# Mutating a minibinder against a bacterial DUF2779 domain-containing protein

Target sequence: MTEKAAMKIPDNEKHVLSKSTFIRGLQCDKSLYLNRKQPRLRDATPPELRRIFDTGTEVGLRARDRFPGGVDAGPESPFNHQESLRRTKELIDQGVPVLYEAAFQHERVLSIMNILVNDGSGWRAYEVKSSTSVTDTYVMDASLQYHIINGSGLTLKDISIVYINNGYVRRGAIDPAELFTMESVHDMVLRNHDFVKNEIERMKGVHRKSAIPEIAIGEH

Starting minibinder: QRPRRFSFDQLEDLAFVLRERLRRAGFSDRRIRRYERRVQQRAEGGNPEQTFDEIIDLYSQLMRRRRR

Computed backbone of the complex, before any changes:
Amino acid sequence: MTEKAAMKIPDNEKHVLSKSTFIRGLQCDKSLYLNRKQPRLRDATPPELRRIFDTGTEVGLRARDRFPGGVDAGPESPFNHQESLRRTKELIDQGVPVLYEAAFQHERVLSIMNILVNDGSGWRAYEVKSSTSVTDTYVMDASLQYHIINGSGLTLKDISIVYINNGYVRRGAIDPAELFTMESVHDMVLRNHDFVKNEIERMKGVHRKSAIPEIAIGEH
Amino acid sequence: QRPRRFSFDQLEDLAFVLRERLRRAGFSDRRIRRYERRVQQRAEGGNPEQTFDEIIDLYSQLMRRRRR
């Protein structure tokens, strides 16, 4: 077997960073992150948290209506990333043109893309956000995902943020084309290349998991 | 009907929010890292909805046993 001729995802290699960890690492203060990015989450009760996350799920599912007929590459268990990595590769190799929740890993950084589309001219990525505008954080999110996806061997022609159209006025049945705005951030992502590469290396040097014993979840 | 799914990113955000609440409640970094390890271990075996409930349950039990 030629070790250099085929690019494989190593079965025993686990990621050390995720998109969420990367974005939080760009903030100088975890408290600032909650106050600026997630103020509704800071003090929400468990039932409120469930409703907030259910809404995010519904937005993500609704965005798929703009890219119908896709195949969900997500794992049955949410943290079984090896399953998702393998399934993503299999679906791409089979020529499936629209994937949801496609997983990629490069330099031990995991990326999960909401929507991935090949329209015959190349692969395009779409990151779905529940907000009504594009922010610098979302551009940096896309910049990380672009770096990981291209580094894994899938060339992206474009990457866009999909967000809720602030000017949407319902006039009857919901129109999926009017509900979402799609904005290409490809140029900004390309300009961020060196920054993203350097920050990944910095964060990998700082990131660690402590071996402090778990608190028992017992009741008697 | 169709099972409800929470994404990896959503579950990470939940765990982060509750971790920060433990910090605000006065838990040491060492105890918080123990909580994080338990969450990760439980999450690796469950479906998304079950994982959500496990994260909440671990947090709730820790808060009940800590008196102010």

The structures and binding effects here, however plausible, are computed rather than measured.

## The N-terminal loop and nearby helices

Round 1: What does F6H/R23S do, in the binder's N-terminal loop and helix 1?

Prediction: Binding is much weaker. F6 rests against target F53 and D54. Histidine keeps both and hydrogen-bonds to target D54 and T57, while S23 removes a positive charge near target K30. These changes look helpful, but the binder shifts position, and neither mutation can be blamed alone.

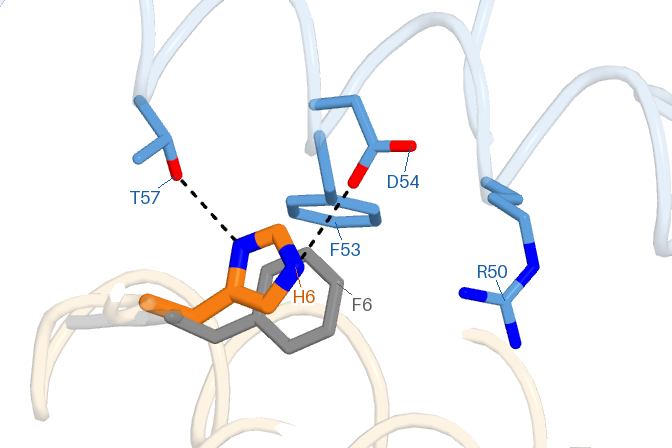
F6H beside target R50, F53, D54 and T57, with the old side chain gray, the new one orange and target residues blue. These views use one predicted model apiece and draw its polar contacts as dashes; the text counts only contacts that most of the models share.

Round 2: How does R37Q fare in helix 2?

Prediction: Binding is essentially unchanged. Neither side chain holds a steady contact with the target, and the starting design remains the incumbent.

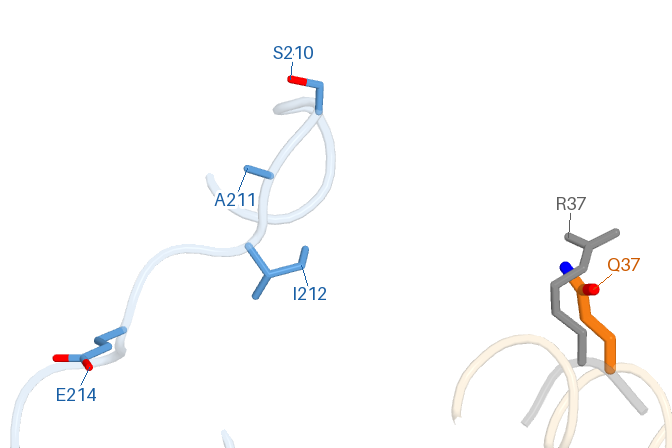
R37Q with target S210, A211, I212 and E214.

Round 3: And Q40K, a turn further along?

Prediction: Binding weakens. Neither residue engages the target. Elsewhere, binder L11 leaves target F79 and binder P48 leaves target P78, but the contacts offer no clear cause.

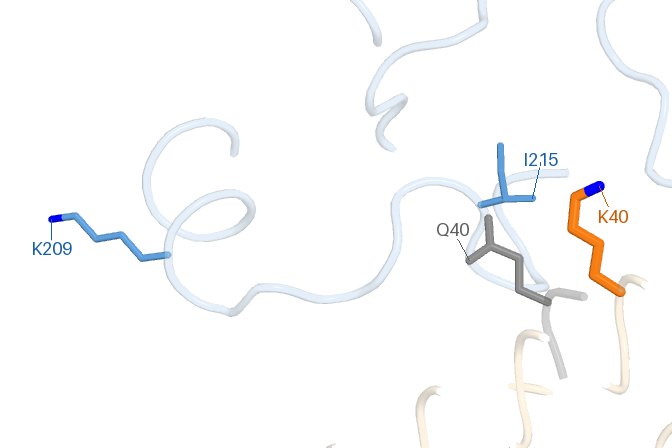
Q40K with target K209 and I215.

Round 4: What happens with R24Y in helix 1?

Prediction: The result is weaker binding. Binder R24 forms a salt bridge with target D43 and hydrogen-bonds to the backbone of target R42. Tyrosine does neither, suggesting that these bonds outweigh the repulsion between the arginines.

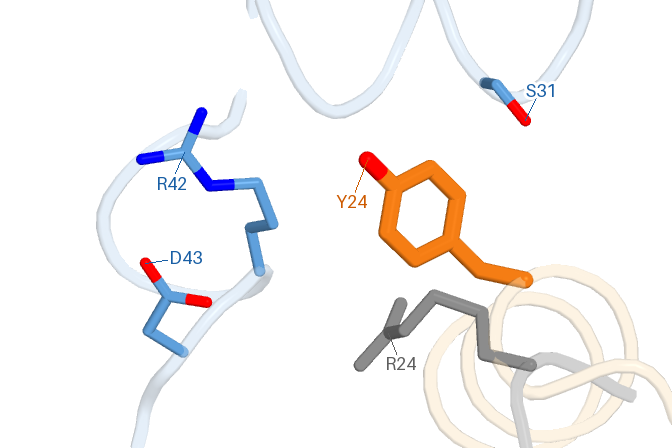
R24Y with target S31, R42 and D43.

Round 5: Does R34A in helix 2 make a difference?

Prediction: Binding stays about level. Binder R34 has no stable target partner, which may be why trimming it matters little. The incumbent stays.

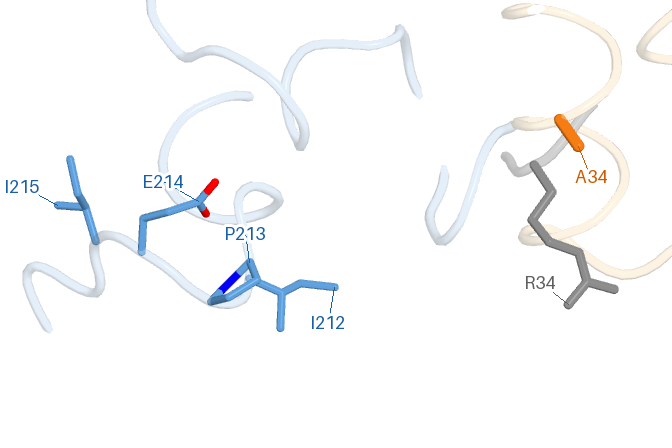
R34A with target I212, P213, E214 and I215.

Round 6: What about R5K in the loop?

Prediction: It binds more weakly. Lysine keeps arginine's backbone hydrogen bond to target T57 and adds a salt bridge with target D54. However, it also approaches the positive target R50 and the binder shifts, either of which may offset that gain.

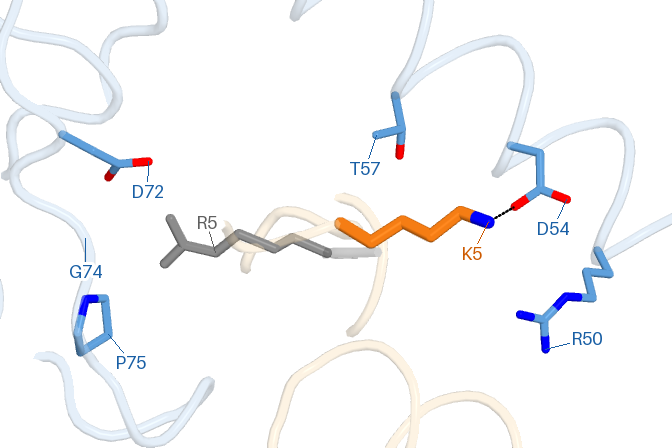
R5K with target R50, D54, T57 and D72.

Round 7: What follows from Q61K in helix 3?

Prediction: Binding hardly changes. Glutamine and lifted-charge lysine alike lack a lasting target contact, and the mutation is not kept.

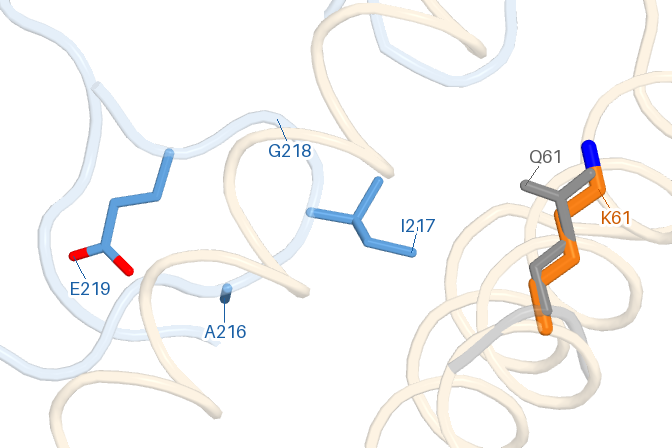
Q61K with target A216, I217, G218 and E219.

Round 8: How does R5G/R30Q, in the loop and helix 2, compare?

Prediction: Binding is weaker. G5 only grazes target T57, losing the backbone hydrogen bond, perhaps because glycine loosens the loop. Binder position 30 has no steady contact either way, though its effect cannot be separated out.

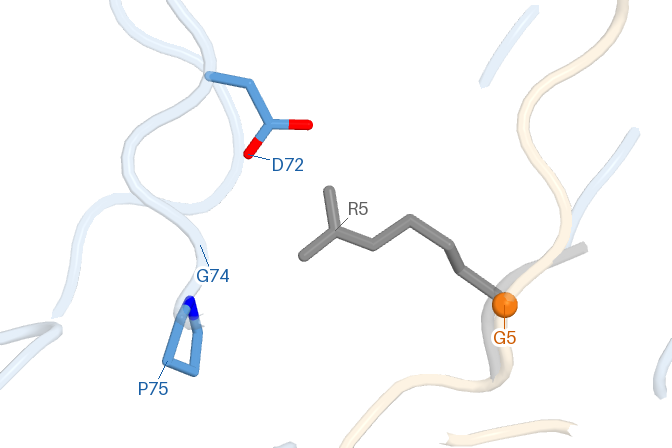
R5G with target D72, G74 and P75.

## The helical binding face

Round 9: What comes of Q40D/F52L, in helices 2 and 3?

Prediction: Binding is far weaker, and the complex cannot be modelled reliably. F52 lies against target L49, R50 and F53, a surface that the smaller leucine may cover poorly. Q40 has no steady contact, yet changing it alone weakens predicted binding in round 3, so either mutation could contribute.

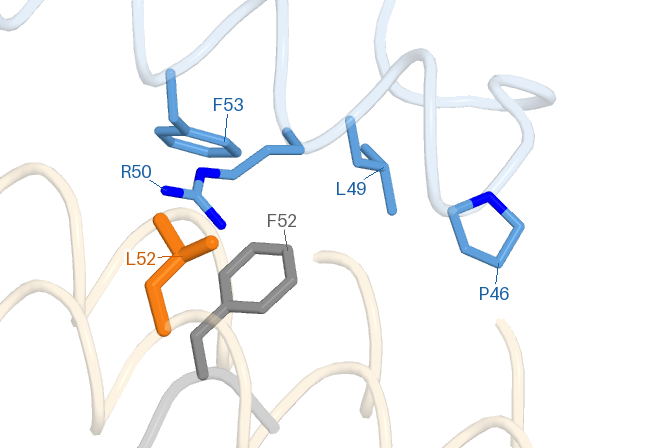
F52L with target P46, L49, R50 and F53.

Round 10: What is the effect of D9N/R30Y, in helices 1 and 2?

Prediction: Weaker binding results. Binder D9 pairs with target K19, whereas neutral asparagine leans on target I112 and hydrogen-bonds to its backbone. The binder shifts, and its E12 loses a hydrogen bond to target S18. The missing salt bridge is a plausible cause, although Y30, which finds no steady partner, may play a part.

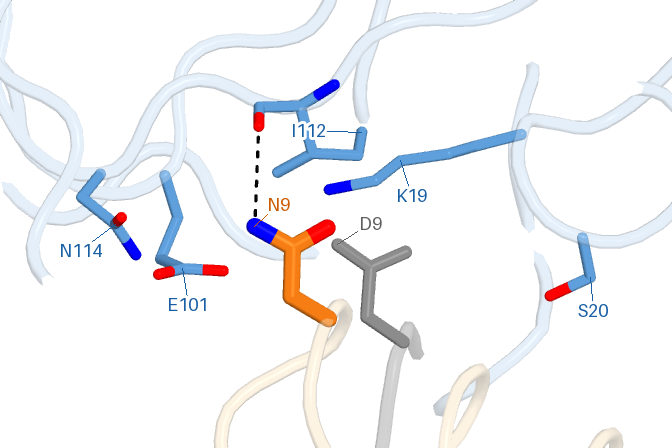
D9N with target K19, S20, E101 and I112.

Round 11: How does L14Y fare in helix 1?

Prediction: Binding weakens sharply. L14 nestles against target F53, but with tyrosine no trustworthy arrangement of the complex emerges. A bulky ring with a polar tip probably fits this hydrophobic spot badly.

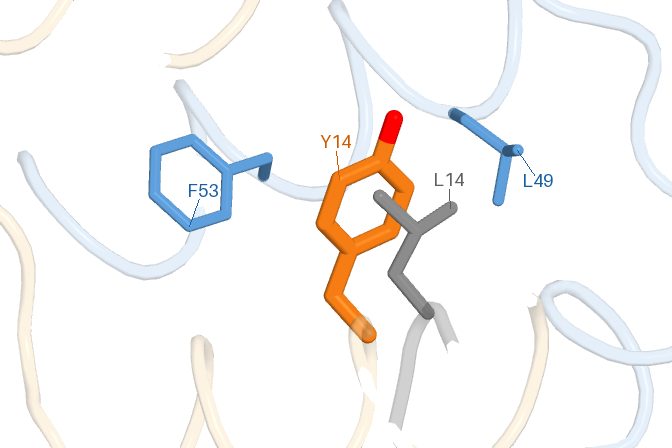
L14Y with target L49 and F53.

## Contacts around target D54 and D43

Round 12: What does F6Y do in the loop?

Prediction: Binding is stronger. Tyrosine retains phenylalanine's packing against target F53 and D54 and adds hydrogen bonds to target R50 and D54. Histidine also bonds to D54 in round 1, so the advantage may lie in combining a six-membered ring with a hydroxyl. F6Y joins the incumbent.

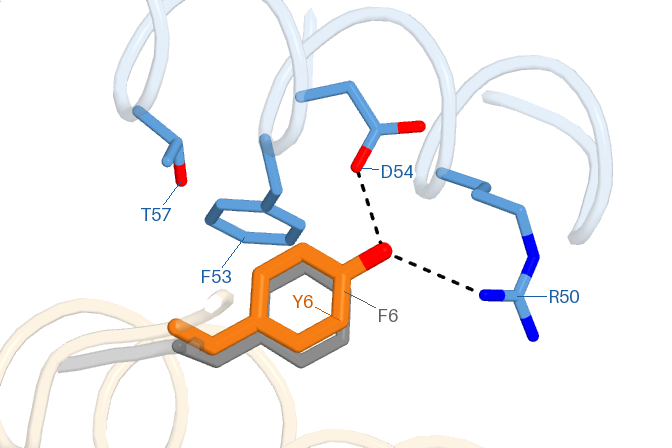
F6Y with target R50, F53, D54 and T57.

Round 13: And R21Q/E36R, in helices 1 and 2?

Prediction: This pair binds more strongly. Q21 keeps arginine's hydrogen bonds to the target backbone at R42 and A44, giving up contacts with L41 and D43. Binder position 36 goes from no steady contact to brushing target I215. Meanwhile, binder V17 and L18 settle onto target L49, and binder E20 forms a salt bridge with target K30. The shorter glutamine may let helix 1 sit closer, but neither mutation is tested alone. Both are carried forward.

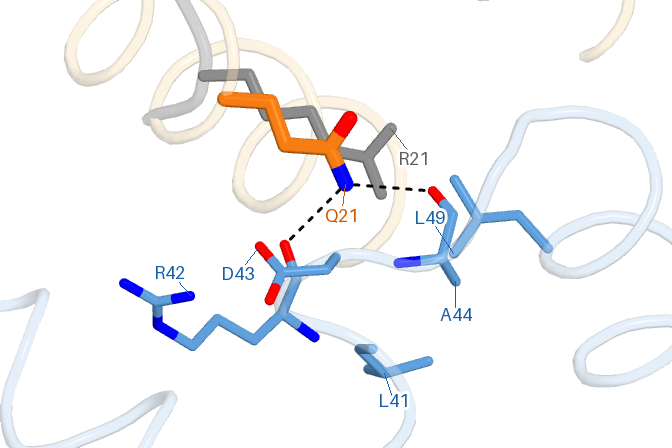
R21Q with target L41, R42, D43, A44 and L49.

Round 14: Where does R5H/R24E, in the loop and helix 1, lead?

Prediction: Binding is weaker than the incumbent's. Binder R5 by now pairs with target D54. H5 keeps only the backbone bond to target T57, and binder R4 takes over the salt bridge. E24 loses its hold on target R42 and puts a negative charge beside target D43. That repulsion is a likely contributor, consistent with round 4, though H5 may share the cost.

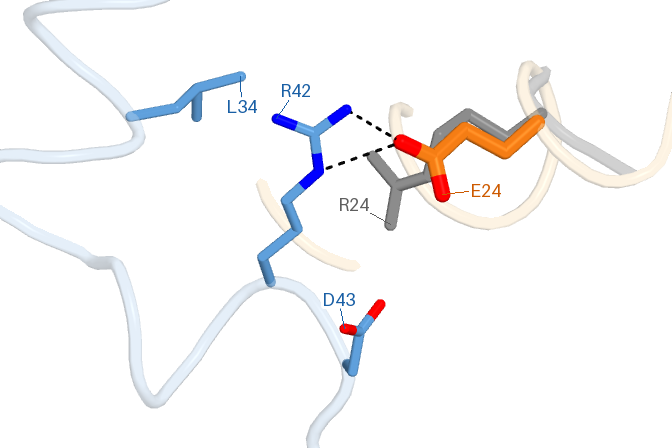
R24E with target L34, R42 and D43.

## The target loop from D72 to F79

Round 15: What changes with R4N in the binder's loop?

Prediction: Binding is about the same. R4 forms a salt bridge with target D72 and touches G74, while asparagine hydrogen-bonds to the backbone of target P75. One polar contact seems to substitute for another, and the incumbent keeps R4.

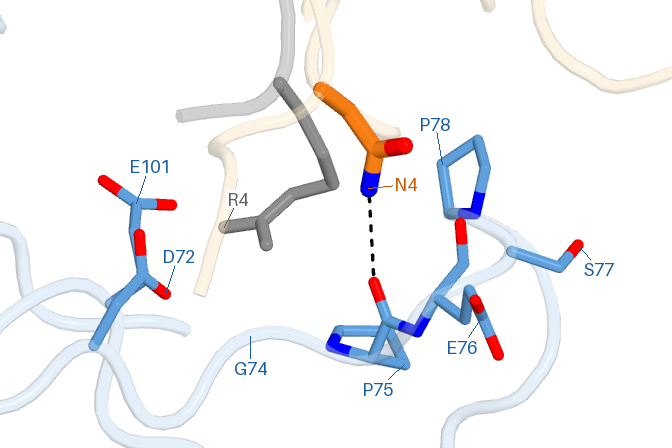
R4N with target D72, G74 and P75.

Round 16: How does L11R in helix 1 turn out?

Prediction: Binding becomes much weaker. Arginine preserves leucine's contact with target P78 and even hydrogen-bonds to its backbone. However, binder F8 comes away from target F79, and binder D9 nears the like-charged target E127. A long, charged side chain probably disrupts this hydrophobic patch.

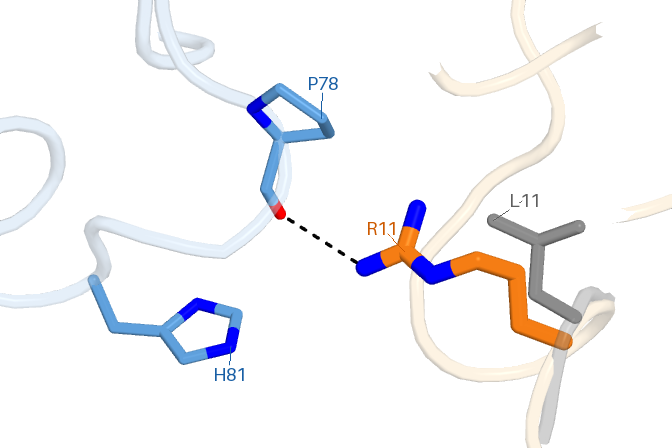
L11R with target P78 and H81.

Round 17: What about R4E/A43L, in the loop and helix 2?

Prediction: Binding is weaker. E4 loses the salt bridge to target D72 and merely skims E76 and P78. L43 touches target F79 as alanine does, but binder F8 leaves target I112 and binder L11 leaves target P78. Since R4N gives up the same salt bridge at little cost, the added negative charge or leucine's bulk is the likelier cause.

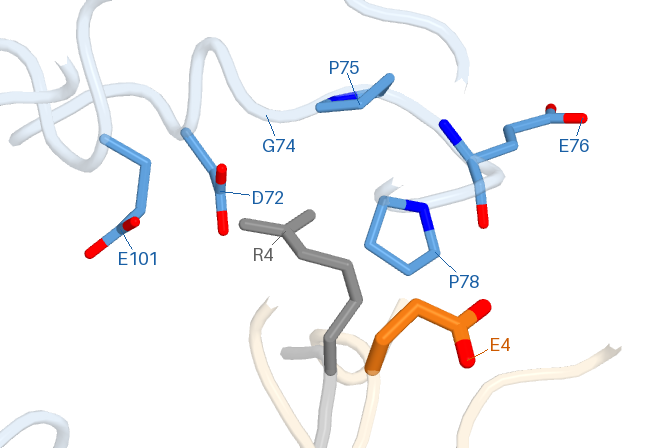
R4E with target D72, G74, E76 and P78.

## What this target wants

The best design carries F6Y/R21Q/E36R. Its interface is modelled with confidence, and its predicted binding is much stronger than the starting design's.

Final minibinder: QRPRRYSFDQLEDLAFVLREQLRRAGFSDRRIRRYRRRVQQRAEGGNPEQTFDEIIDLYSQLMRRRRR

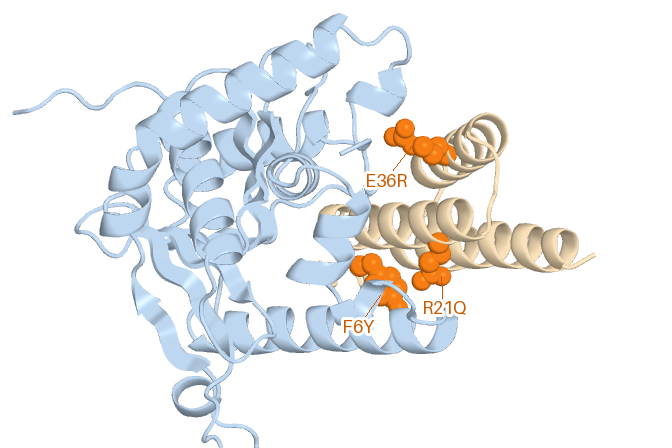
The final complex, with the target pale blue, the binder pale orange and side chains that differ from the start as orange spheres.

The predictions favor hydrophobic side chains on two target patches. Binder L14, V17, L18 and F52 cover the region around target L49 and F53, while binder F8, L11 and A43 meet the region around target P78 and F79. Leucine suits positions 11 and 14, and tyrosine at position 6 both packs and hydrogen-bonds.

Around these patches, the models favor binder R24 facing target D43, and arginine at binder position 5. Less certainly, because the mutations come in pairs, they favor binder D9 facing target K19 and binder Q21, alongside R36, bonding to the target backbone. Binder position 4 accepts arginine or asparagine, and positions 34, 37 and 61 tolerate the substitutions tried.

The predictions argue against arginine at binder position 11, tyrosine at 14 or 24, lysine at 5 or 40 and, more tentatively, acidic side chains at 4 or 24. An extra hydrogen bond appears to help little if the surrounding packing suffers.